The surface this binder covers lies on a transcriptional regulator, of which the chain shown may be a single domain. It is a patch of helix flanked by loops, with greasy side chains, exposed backbone and a few acidic groups. The structures and binding effects described here were all computed; none was measured in a laboratory.

Target sequence: MSRGKPYLVGHQEFAALYRVDPKQVAQWLSPSRGSVLDPETAIIVSGVRYWPLGFAAEWGATTARFRQVDLDVKARIIAEQGEGWEPGLGDELPPIVGQQEIIELFHLPAQGNLATTIATGRFPEHDWLLSGSMLWMLDTVLDAVPKLRESARSLPWDVDEAVVAALRDGTYNGPGSRVLTRGRHARKAL

Starting binder sequence: SLQHYYMALRRFERRGGSAEAVARAIEEFRAYEERMLREGAPEQQRAFMARMLERLERAYERARAQ

Co-folded model of the target and the binder:
Amino acid sequence: MSRGKPYLVGHQEFAALYRVDPKQVAQWLSPSRGSVLDPETAIIVSGVRYWPLGFAAEWGATTARFRQVDLDVKARIIAEQGEGWEPGLGDELPPIVGQQEIIELFHLPAQGNLATTIATGRFPEHDWLLSGSMLWMLDTVLDAVPKLRESARSLPWDVDEAVVAALRDGTYNGPGSRVLTRGRHARKAL
Amino acid sequence: SLQHYYMALRRFERRGGSAEAVARAIEEFRAYEERMLREGAPEQQRAFMARMLERLERAYERARAQ
């Protein structure tokens, strides 16, 4: 397995690959439109869908109405994300977290505690900024724990090892693990 | 649909499959590809389907070698 960060896209980057408005990606996901983009192709982090870049770039060729990928946009996404590798559909990814998973990992009393830590530069730099959301590899966060504890005044930054284990083995089902649809009963198992 | 076959290919590449299951998928995909060609699939989509067939054939060879 290649080392480093897998290239990912959120809905804004996915839309840019095909030169459409981000709202169009939601329509592609919609069951009423036949789910032209299968929601099972995404990973979910902090309640939001993200896709492997390699899949997103190939997806337009998989649809009945062919959609041309913009290879210049793909190259820009790679350049912006820096050193990494291009995952395809189903490739094994490192555990990836957003703010909701981080709050659960450390049992933070409020989201404001994390937001302040980020804003003051005390939290490790994000591995991705996708569609306006910061994402980290779990190991980026865990590697920063000693430094977080050294600079902490009131927060212990104690790691919940059960959450770590669940994130690593793909069984995490806590906050951020699901996209909430309109009406709780619309969720379908796949 | 073409996405359906693509997802099946990815499952074979990641999790394997019996040689018989992969061979059946190749036969079904070839029939689907012929239909798409008759309907005028654009060149880039035709190239993508050709690459899918190559990948399915590699999955078949891997399955046979097990």

The target's helical residues Phe55, Glu58, Ala61 and Thr62 form the middle of the patch. Phe66 and Gln68 lie in a loop on one side, Leu89 and Gly90 in a loop on the other. The binder's helix 1 lay along Thr62 and Leu89, using Leu2, Gln3, Tyr6, Met7, Arg10 and Arg14. Its Pro42, in a loop, and Gln44 and Gln45, on helix 3, met Phe66. Further along helix 3, Phe48 rested on Glu58, Ala61 and Thr62, and Arg55 formed a salt bridge with Glu58. This starting binder was the first current lead.

## Design 1: R10D

The first substitution replaced Arg10, on helix 1 of the binder. The arginine lay against the target's Leu89, hydrogen-bonded to that residue's backbone and formed a salt bridge with Asp91. Taken alone, the R10D variant was predicted to bind the target less tightly than the current lead, which was kept. The model gave no dependable placement for the new side chain. A likely reason is charge: an aspartate near Asp91 would be repelled where arginine was attracted.

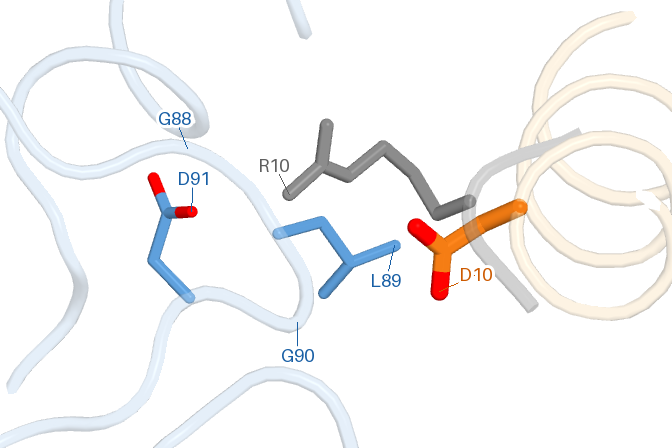
Close-up of R10D, with the old side chain in gray, the new one in orange and the target's Gly88, Leu89, Gly90 and Asp91 in blue. Here and below, any dashes link polar atoms that lie close in one sampled model; only those that persist from model to model count as bonds in the text.

## Design 2: Q45M

Gln45, on helix 3 of the binder, hydrogen-bonded to the backbone of the target's Ala61 and Thr63 and lay against Phe66. Q45M put a flexible, nonpolar side chain there. Introduced into this binder, Q45M was a predicted setback for binding, and the current lead stayed in place. Its contacts could not be read with confidence. Methionine's side chain cannot form glutamine's hydrogen bonds, which probably left the target's backbone groups unsatisfied.

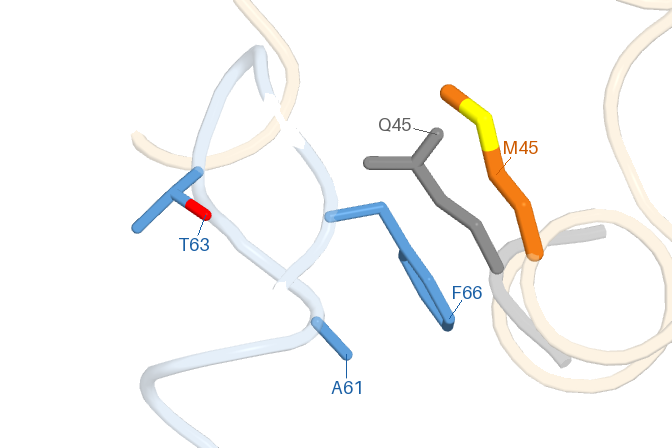
Close-up of Q45M beside the target's Ala61, Thr63 and Phe66.

## Design 3: P42D

Pro42, in the loop before helix 3, touched the target through Phe66 alone. P42D exchanged this compact, nonpolar residue for a charged one. The binder's predicted grip on the target was greatly loosened, and the substitution was dropped. No trustworthy arrangement of Asp42 emerged. The likely problem is polarity, since a charged group gains little from lying against an aromatic ring.

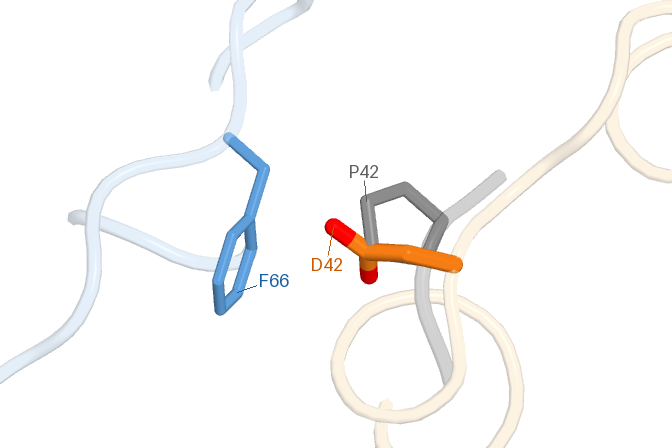
Close-up of P42D beside the target's Phe66, with the variant laid onto the earlier design's pose.

## Design 4: Q45L

Q45L returned to the binder's Gln45, still bonded to the backbone of Ala61 and Thr63 and resting on Phe66 of the target. Leucine is nonpolar like methionine, but branched and shorter. The Q45L variant's engagement with the target was predicted to fade severely, so the current lead was unchanged. The position of Leu45 was again unclear. As with methionine, the loss of side-chain hydrogen bonding is the likely cause.

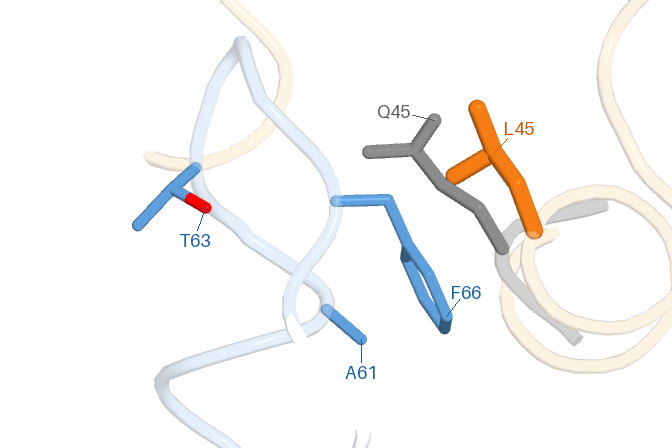
Close-up of Q45L beside the target's Ala61, Thr63 and Phe66.

## Design 5: L2E + P42Y + Q45K

Three binder residues changed together. Leu2, near the start of helix 1, lay against the target's Thr62; Pro42 lay against Phe66; Gln45 held the backbone of Ala61 and Thr63 and also touched Phe66. In our computational screen, L2E + P42Y + Q45K was predicted to weaken binding greatly, and none of the three was carried forward. The new contacts were not resolved, so the damage cannot be assigned to any one substitution. One possible contributor is the charge placed at position 2, where a nonpolar side chain had been.

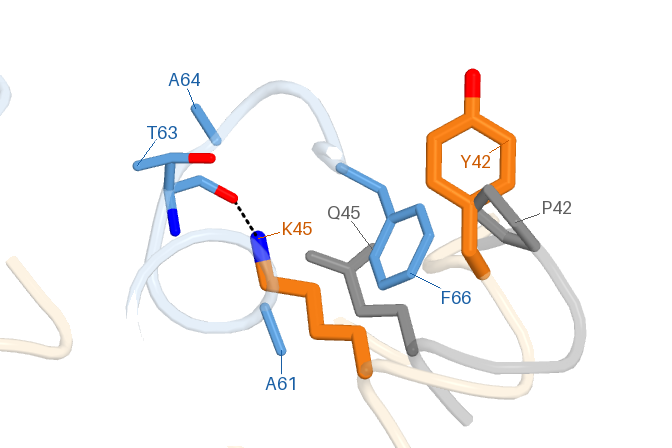
Close-up of Q45K and P42Y beside the target's Ala61, Thr63, Ala64 and Phe66.

## Design 6: L2E + R14K + P42G

This design joined L2E to two other substitutions in the binder. Leu2 touched Thr62, Arg14 on helix 1 lay against Gly90, and Pro42 met Phe66. Taken together, the three changes were predicted to make the binder hold the target far less tightly than the current lead, which survived. No reliable contacts could be assigned. P42G removed a side chain that had covered Phe66, which may have contributed, but the three effects remain entangled.

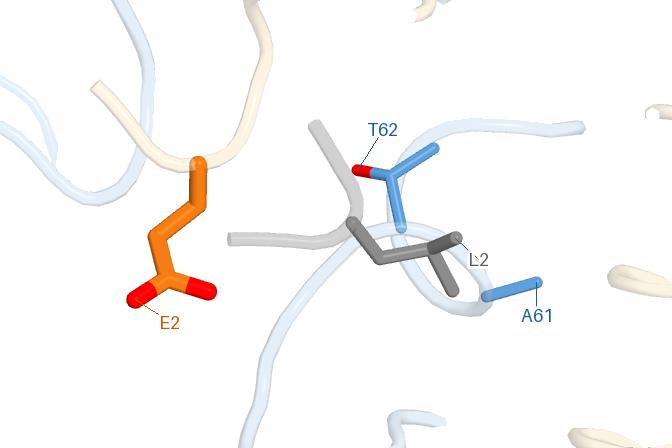
Close-up of L2E beside the target's Ala61 and Thr62, with the variant laid onto the earlier design's pose.

## Design 7: Q3T

Gln3, on helix 1 of the binder, reached the backbone of the target's Val36 with its side chain. It also lay against Thr62 and shared a backbone-to-backbone hydrogen bond with it. Q3T kept a polar group but shortened the side chain. Introduced into this binder, it was a predicted setback for binding, and Gln3 was retained. The pose was too uncertain to show what Thr3 touched. Its shorter reach is the probable weakness.

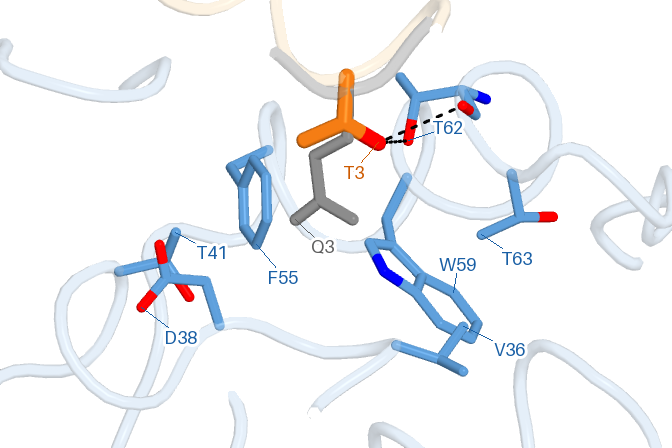
Close-up of Q3T beside the target's Val36, Phe55, Trp59 and Thr62.

## Design 8: L2V + R10Q + R55M

Here Leu2, which lay on Thr62, became a smaller nonpolar residue. Arg10, with its contacts to Leu89 and Asp91, and Arg55, in a salt bridge with Glu58, both lost their charge. The binder was altered by L2V + R10Q + R55M, and its predicted grip on the target was thereby loosened. The current lead stood. The model did not settle on a clear interface. Losing two positive charges that faced acidic target residues may explain the result, though the substitutions were not separated.

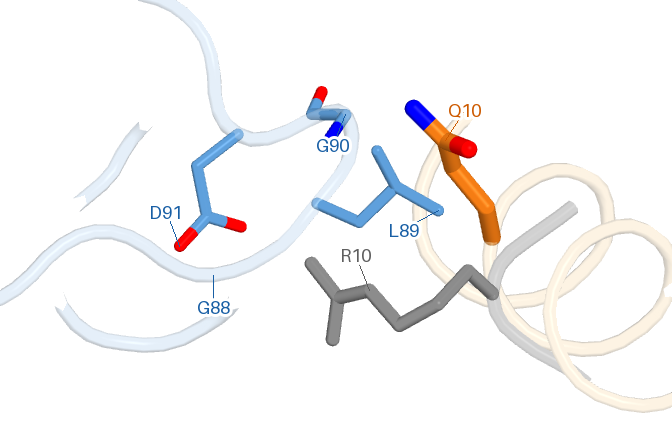
Close-up of R10Q beside the target's Gly88, Leu89, Gly90 and Asp91, with the variant laid onto the earlier design's pose.

## Design 9: Q3M

Q3M placed a long, nonpolar side chain where the binder's Gln3 had bonded to the backbone of Val36 and lain against Thr62. The Q3M variant's engagement with the target was predicted to intensify, and it became the current lead. Met3 lay against both Phe55 and Thr62, while the hydrogen bond from Gln45 to the backbone of Ala61 was lost. The gain probably came from nonpolar contact with Phe55, which outweighed the lost polar contacts.

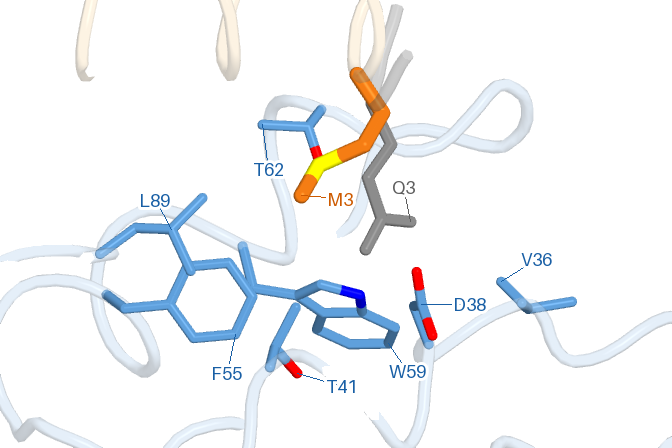
Close-up of Q3M beside the target's Val36, Phe55, Trp59, Thr62 and Leu89.

## Design 10: Y6W

Tyr6, on helix 1 of the binder, sat among the target's Phe55, Glu58, Thr62 and Leu89, with a hydrogen bond to Glu58. Y6W substituted a larger aromatic residue. In our computational screen, Y6W was predicted to weaken binding greatly, so the lead with Met3 and Tyr6 was kept. Trp6 had no dependable placement. Its greater bulk may not have fitted a site already touched on several sides.

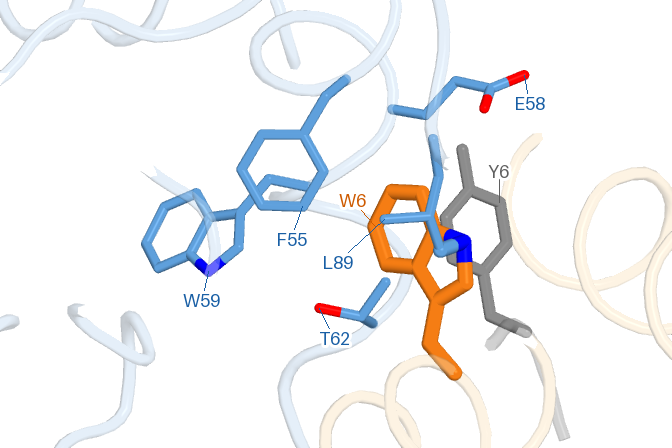
Close-up of Y6W beside the target's Phe55, Glu58, Trp59, Thr62 and Leu89.

## Design 11: R10W

In the current lead, the binder's Arg10 touched Gly88 and Leu89, hydrogen-bonded to the backbone of Leu89 and paired with Asp91. R10W replaced it with a bulky aromatic residue. Taken alone, the R10W variant was predicted to bind the target far less tightly than the current lead, and it was not adopted. No firm contacts could be given to Trp10. Tryptophan has no positive charge to offer Asp91, a likely part of the loss.

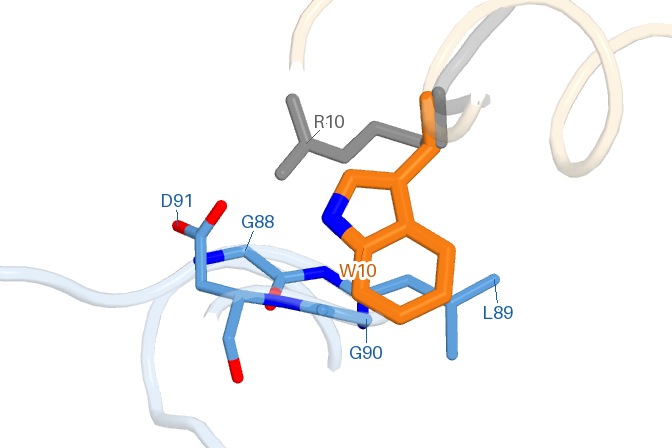
Close-up of R10W beside the target's Gly88, Leu89, Gly90 and Asp91, with the variant laid onto the earlier design's pose.

## Design 12: R10M

R10M tested a slimmer nonpolar residue in place of the same arginine, with its contacts to Gly88, Leu89 and Asp91. Introduced into this binder, R10M was a predicted setback for binding, and Arg10 remained. Met10 touched only Leu89. Elsewhere, the binder gained a backbone-to-backbone hydrogen bond between Leu2 and Thr62, a hydrogen bond from Gln44 to the backbone of Val69, and a salt bridge from Arg51 to Glu58. These gains apparently did not make up for the lost polar contacts of Arg10.

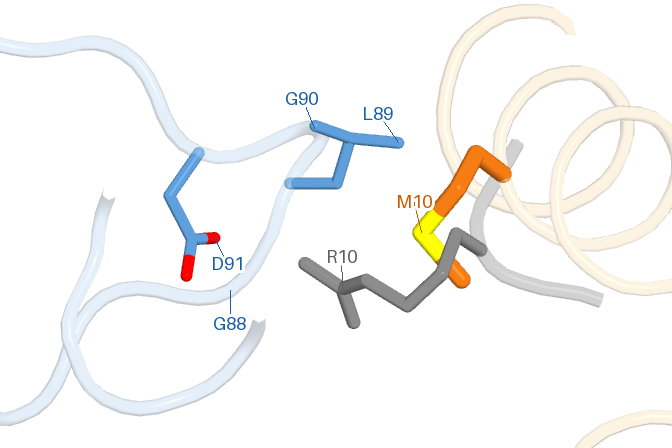
Close-up of R10M beside the target's Gly88, Leu89, Gly90 and Asp91.

## Design 13: Q45R

After Q3M, the binder's Gln45 made only loose contact with the target's Thr63, Ala64 and Phe66. Q45R gave this position a longer, positively charged side chain. The binder's predicted grip on the target was thereby tightened, and Arg45 joined Met3 in the current lead. The arginine hydrogen-bonded to the backbone of Ala61, Thr63 and Ala64 and lay against Phe66. Its length and hydrogen-bonding capacity probably account for the gain.

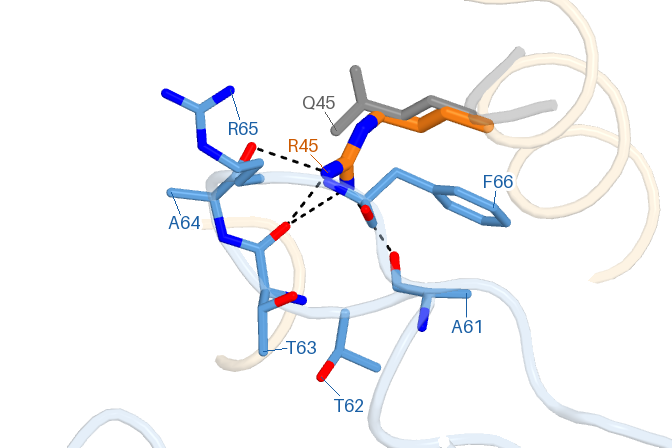
Close-up of Q45R beside the target's Ala61, Thr63, Ala64 and Phe66.

## Design 14: M3Q + R45Q + E57R

Two of these substitutions restored starting residues of the binder. Met3 had touched Phe55 and Thr62; Arg45 had bonded to the backbone of Ala61, Thr63 and Ala64 and covered Phe66. Glu57, on helix 3, had no steady contact. The variant's engagement with the target was predicted to fade severely, and the current lead was kept. Gln3 regained its bond to the backbone of Val36 and bonded to Thr62, but lost Phe55. Gln45 kept only the backbone bond to Ala61, along with Phe66. Arg57 touched nothing steadily. Lost nonpolar contact at Phe55 may have mattered, but the shares are unknown.

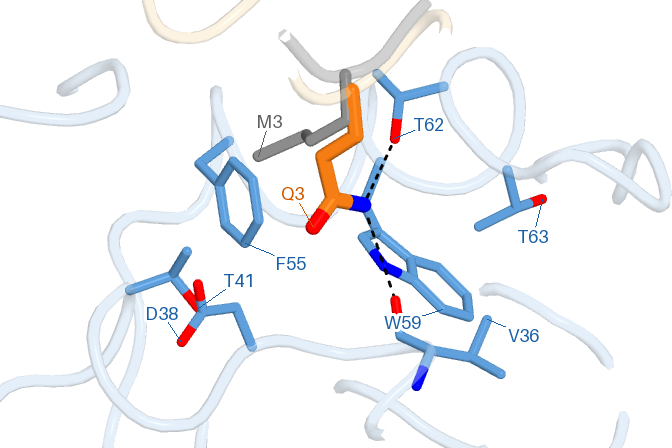
Close-up of M3Q beside the target's Val36, Phe55, Trp59 and Thr62.

## Design 15: F48V

Phe48, on helix 3 of the binder, lay across the target's Glu58, Ala61 and Thr62. F48V kept the position nonpolar but made it much smaller. In our computational screen, F48V was predicted to weaken binding greatly, so Phe48 stayed. Val48 touched Glu58 and Ala61 but not Thr62. Arg10 lost its contacts with Gly88, the backbone of Leu89 and Asp91, while Gln44 gained a bond to the backbone of Val69 and Arg51 a salt bridge with Glu58. The smaller side chain probably filled the interface less well.

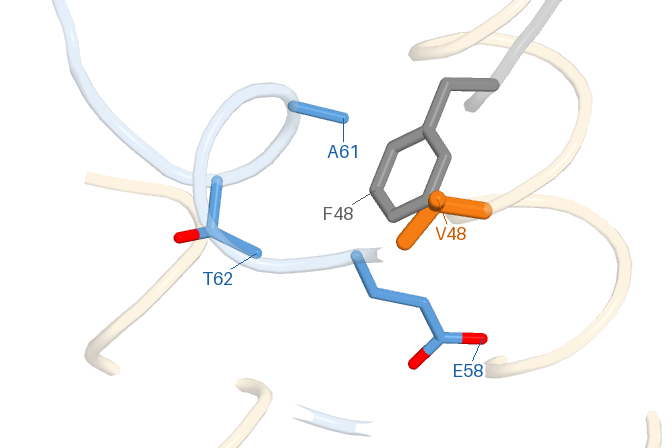
Close-up of F48V beside the target's Glu58, Ala61 and Thr62.

## Design 16: R10T + R45Q + F48V

F48V was now combined with two more substitutions in the binder. Arg10 touched Gly88, Leu89 and Asp91; Arg45 held three backbone groups and Phe66; Phe48 covered Glu58, Ala61 and Thr62. Taken together, the three changes were predicted to make the binder hold the target more tightly than the current lead, and all three were carried forward. Thr10 lay on Leu89 and Gly90, Gln45 bonded to the backbone of Ala61 and touched Ala61 and Phe66, and Val48 met Glu58 and Ala61. Met7 gained contact with Leu89, Arg14 a bond to its backbone, and Gln44 one to the backbone of Val69. Smaller residues at positions 10 and 48 may have suited each other, but no variant isolates the cause.

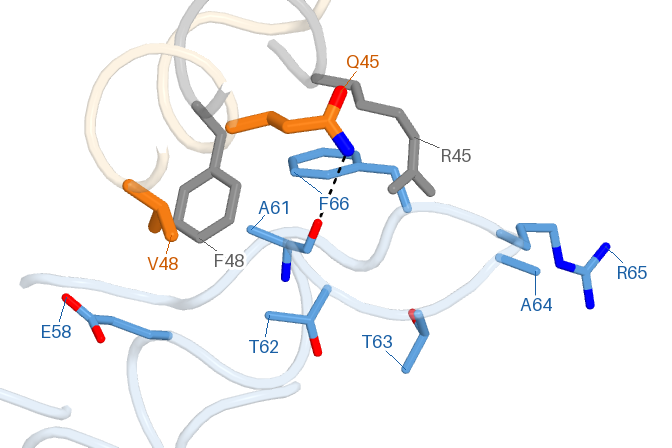
Close-up of R45Q and F48V beside the target's Glu58, Ala61, Thr62, Thr63, Ala64 and Phe66.

## Design 17: V48T

V48T exchanged the binder's Val48, which lay on the target's Glu58 and Ala61, for a residue of similar size carrying a hydroxyl group. Introduced into this binder, V48T was a severe predicted setback for binding, and Val48 was retained. Thr48 touched only Ala61, and Arg14 lost its hydrogen bond to the backbone of Leu89. With size nearly unchanged, the added polarity is the likelier fault.

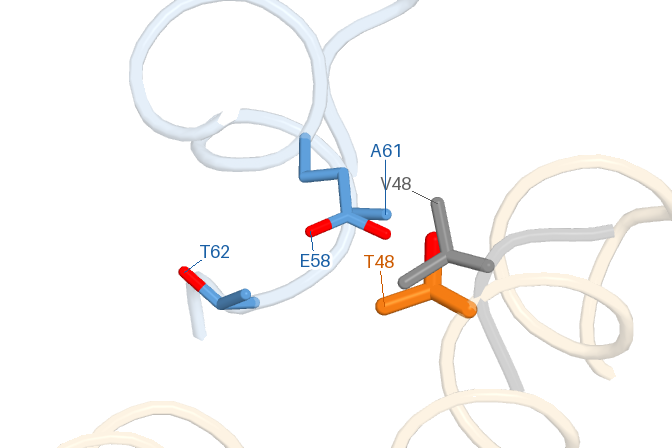
Close-up of V48T beside the target's Glu58, Ala61 and Thr62.

## What this target wants from a binder

The best design overall was R10T + R45Q + F48V, built on Q3M. It differed from the starting binder by Q3M, R10T and F48V, with Gln45 restored, and was predicted to bind far more tightly than that start.

Final binder sequence: SLMHYYMALTRFERRGGSAEAVARAIEEFRAYEERMLREGAPEQQRAVMARMLERLERAYERARAQ

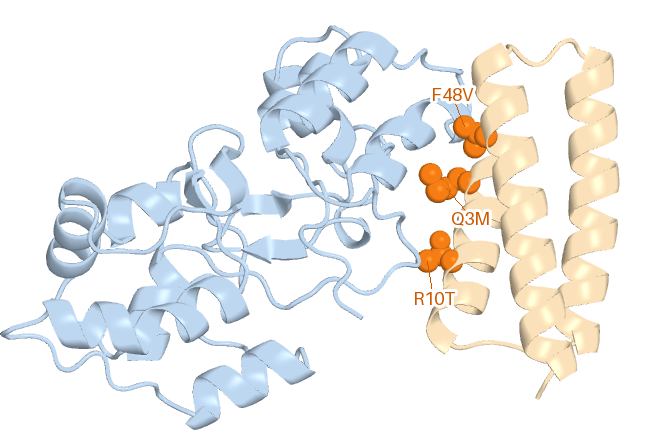
The whole final complex, with the target in pale blue, the binder in pale orange and the side chains that differ from the start as orange spheres.

The predictions favor a nonpolar stripe on the binder's helix 1. Position 3 wants a long, nonpolar side chain that reaches the target's Phe55 and Thr62; threonine was a poor choice. Tyrosine suits position 6, between Phe55, Glu58, Thr62 and Leu89, and tryptophan should be avoided. Leucine at position 2 is the safer choice, though glutamate and valine were tried there only in combinations.

Position 10 depends on its surroundings. With Phe48 present, arginine was favored over aspartate, tryptophan and methionine. Threonine appeared only alongside Val48 and Gln45, so its own value is unproven.

Where the binder meets Phe66, proline suits position 42 and aspartate does not. Position 45 needs a side chain that can hydrogen-bond to the target's exposed backbone. Glutamine and arginine each served in a lead, whereas methionine and leucine failed. Position 48 should stay nonpolar: phenylalanine worked in the earlier leads and valine in the final combination, but threonine was strongly disfavored. Arg51 and Arg55 both pair with Glu58 in the final model, which makes positive charge there a reasonable feature to keep, although neither was tested alone.

The broader lesson is to match nonpolar side chains to Phe55, Ala61 and Leu89, offer hydrogen bonds to exposed backbone, and judge a substitution together with its neighbors. F48V was predicted to be harmful alone, yet it belonged to the best combination.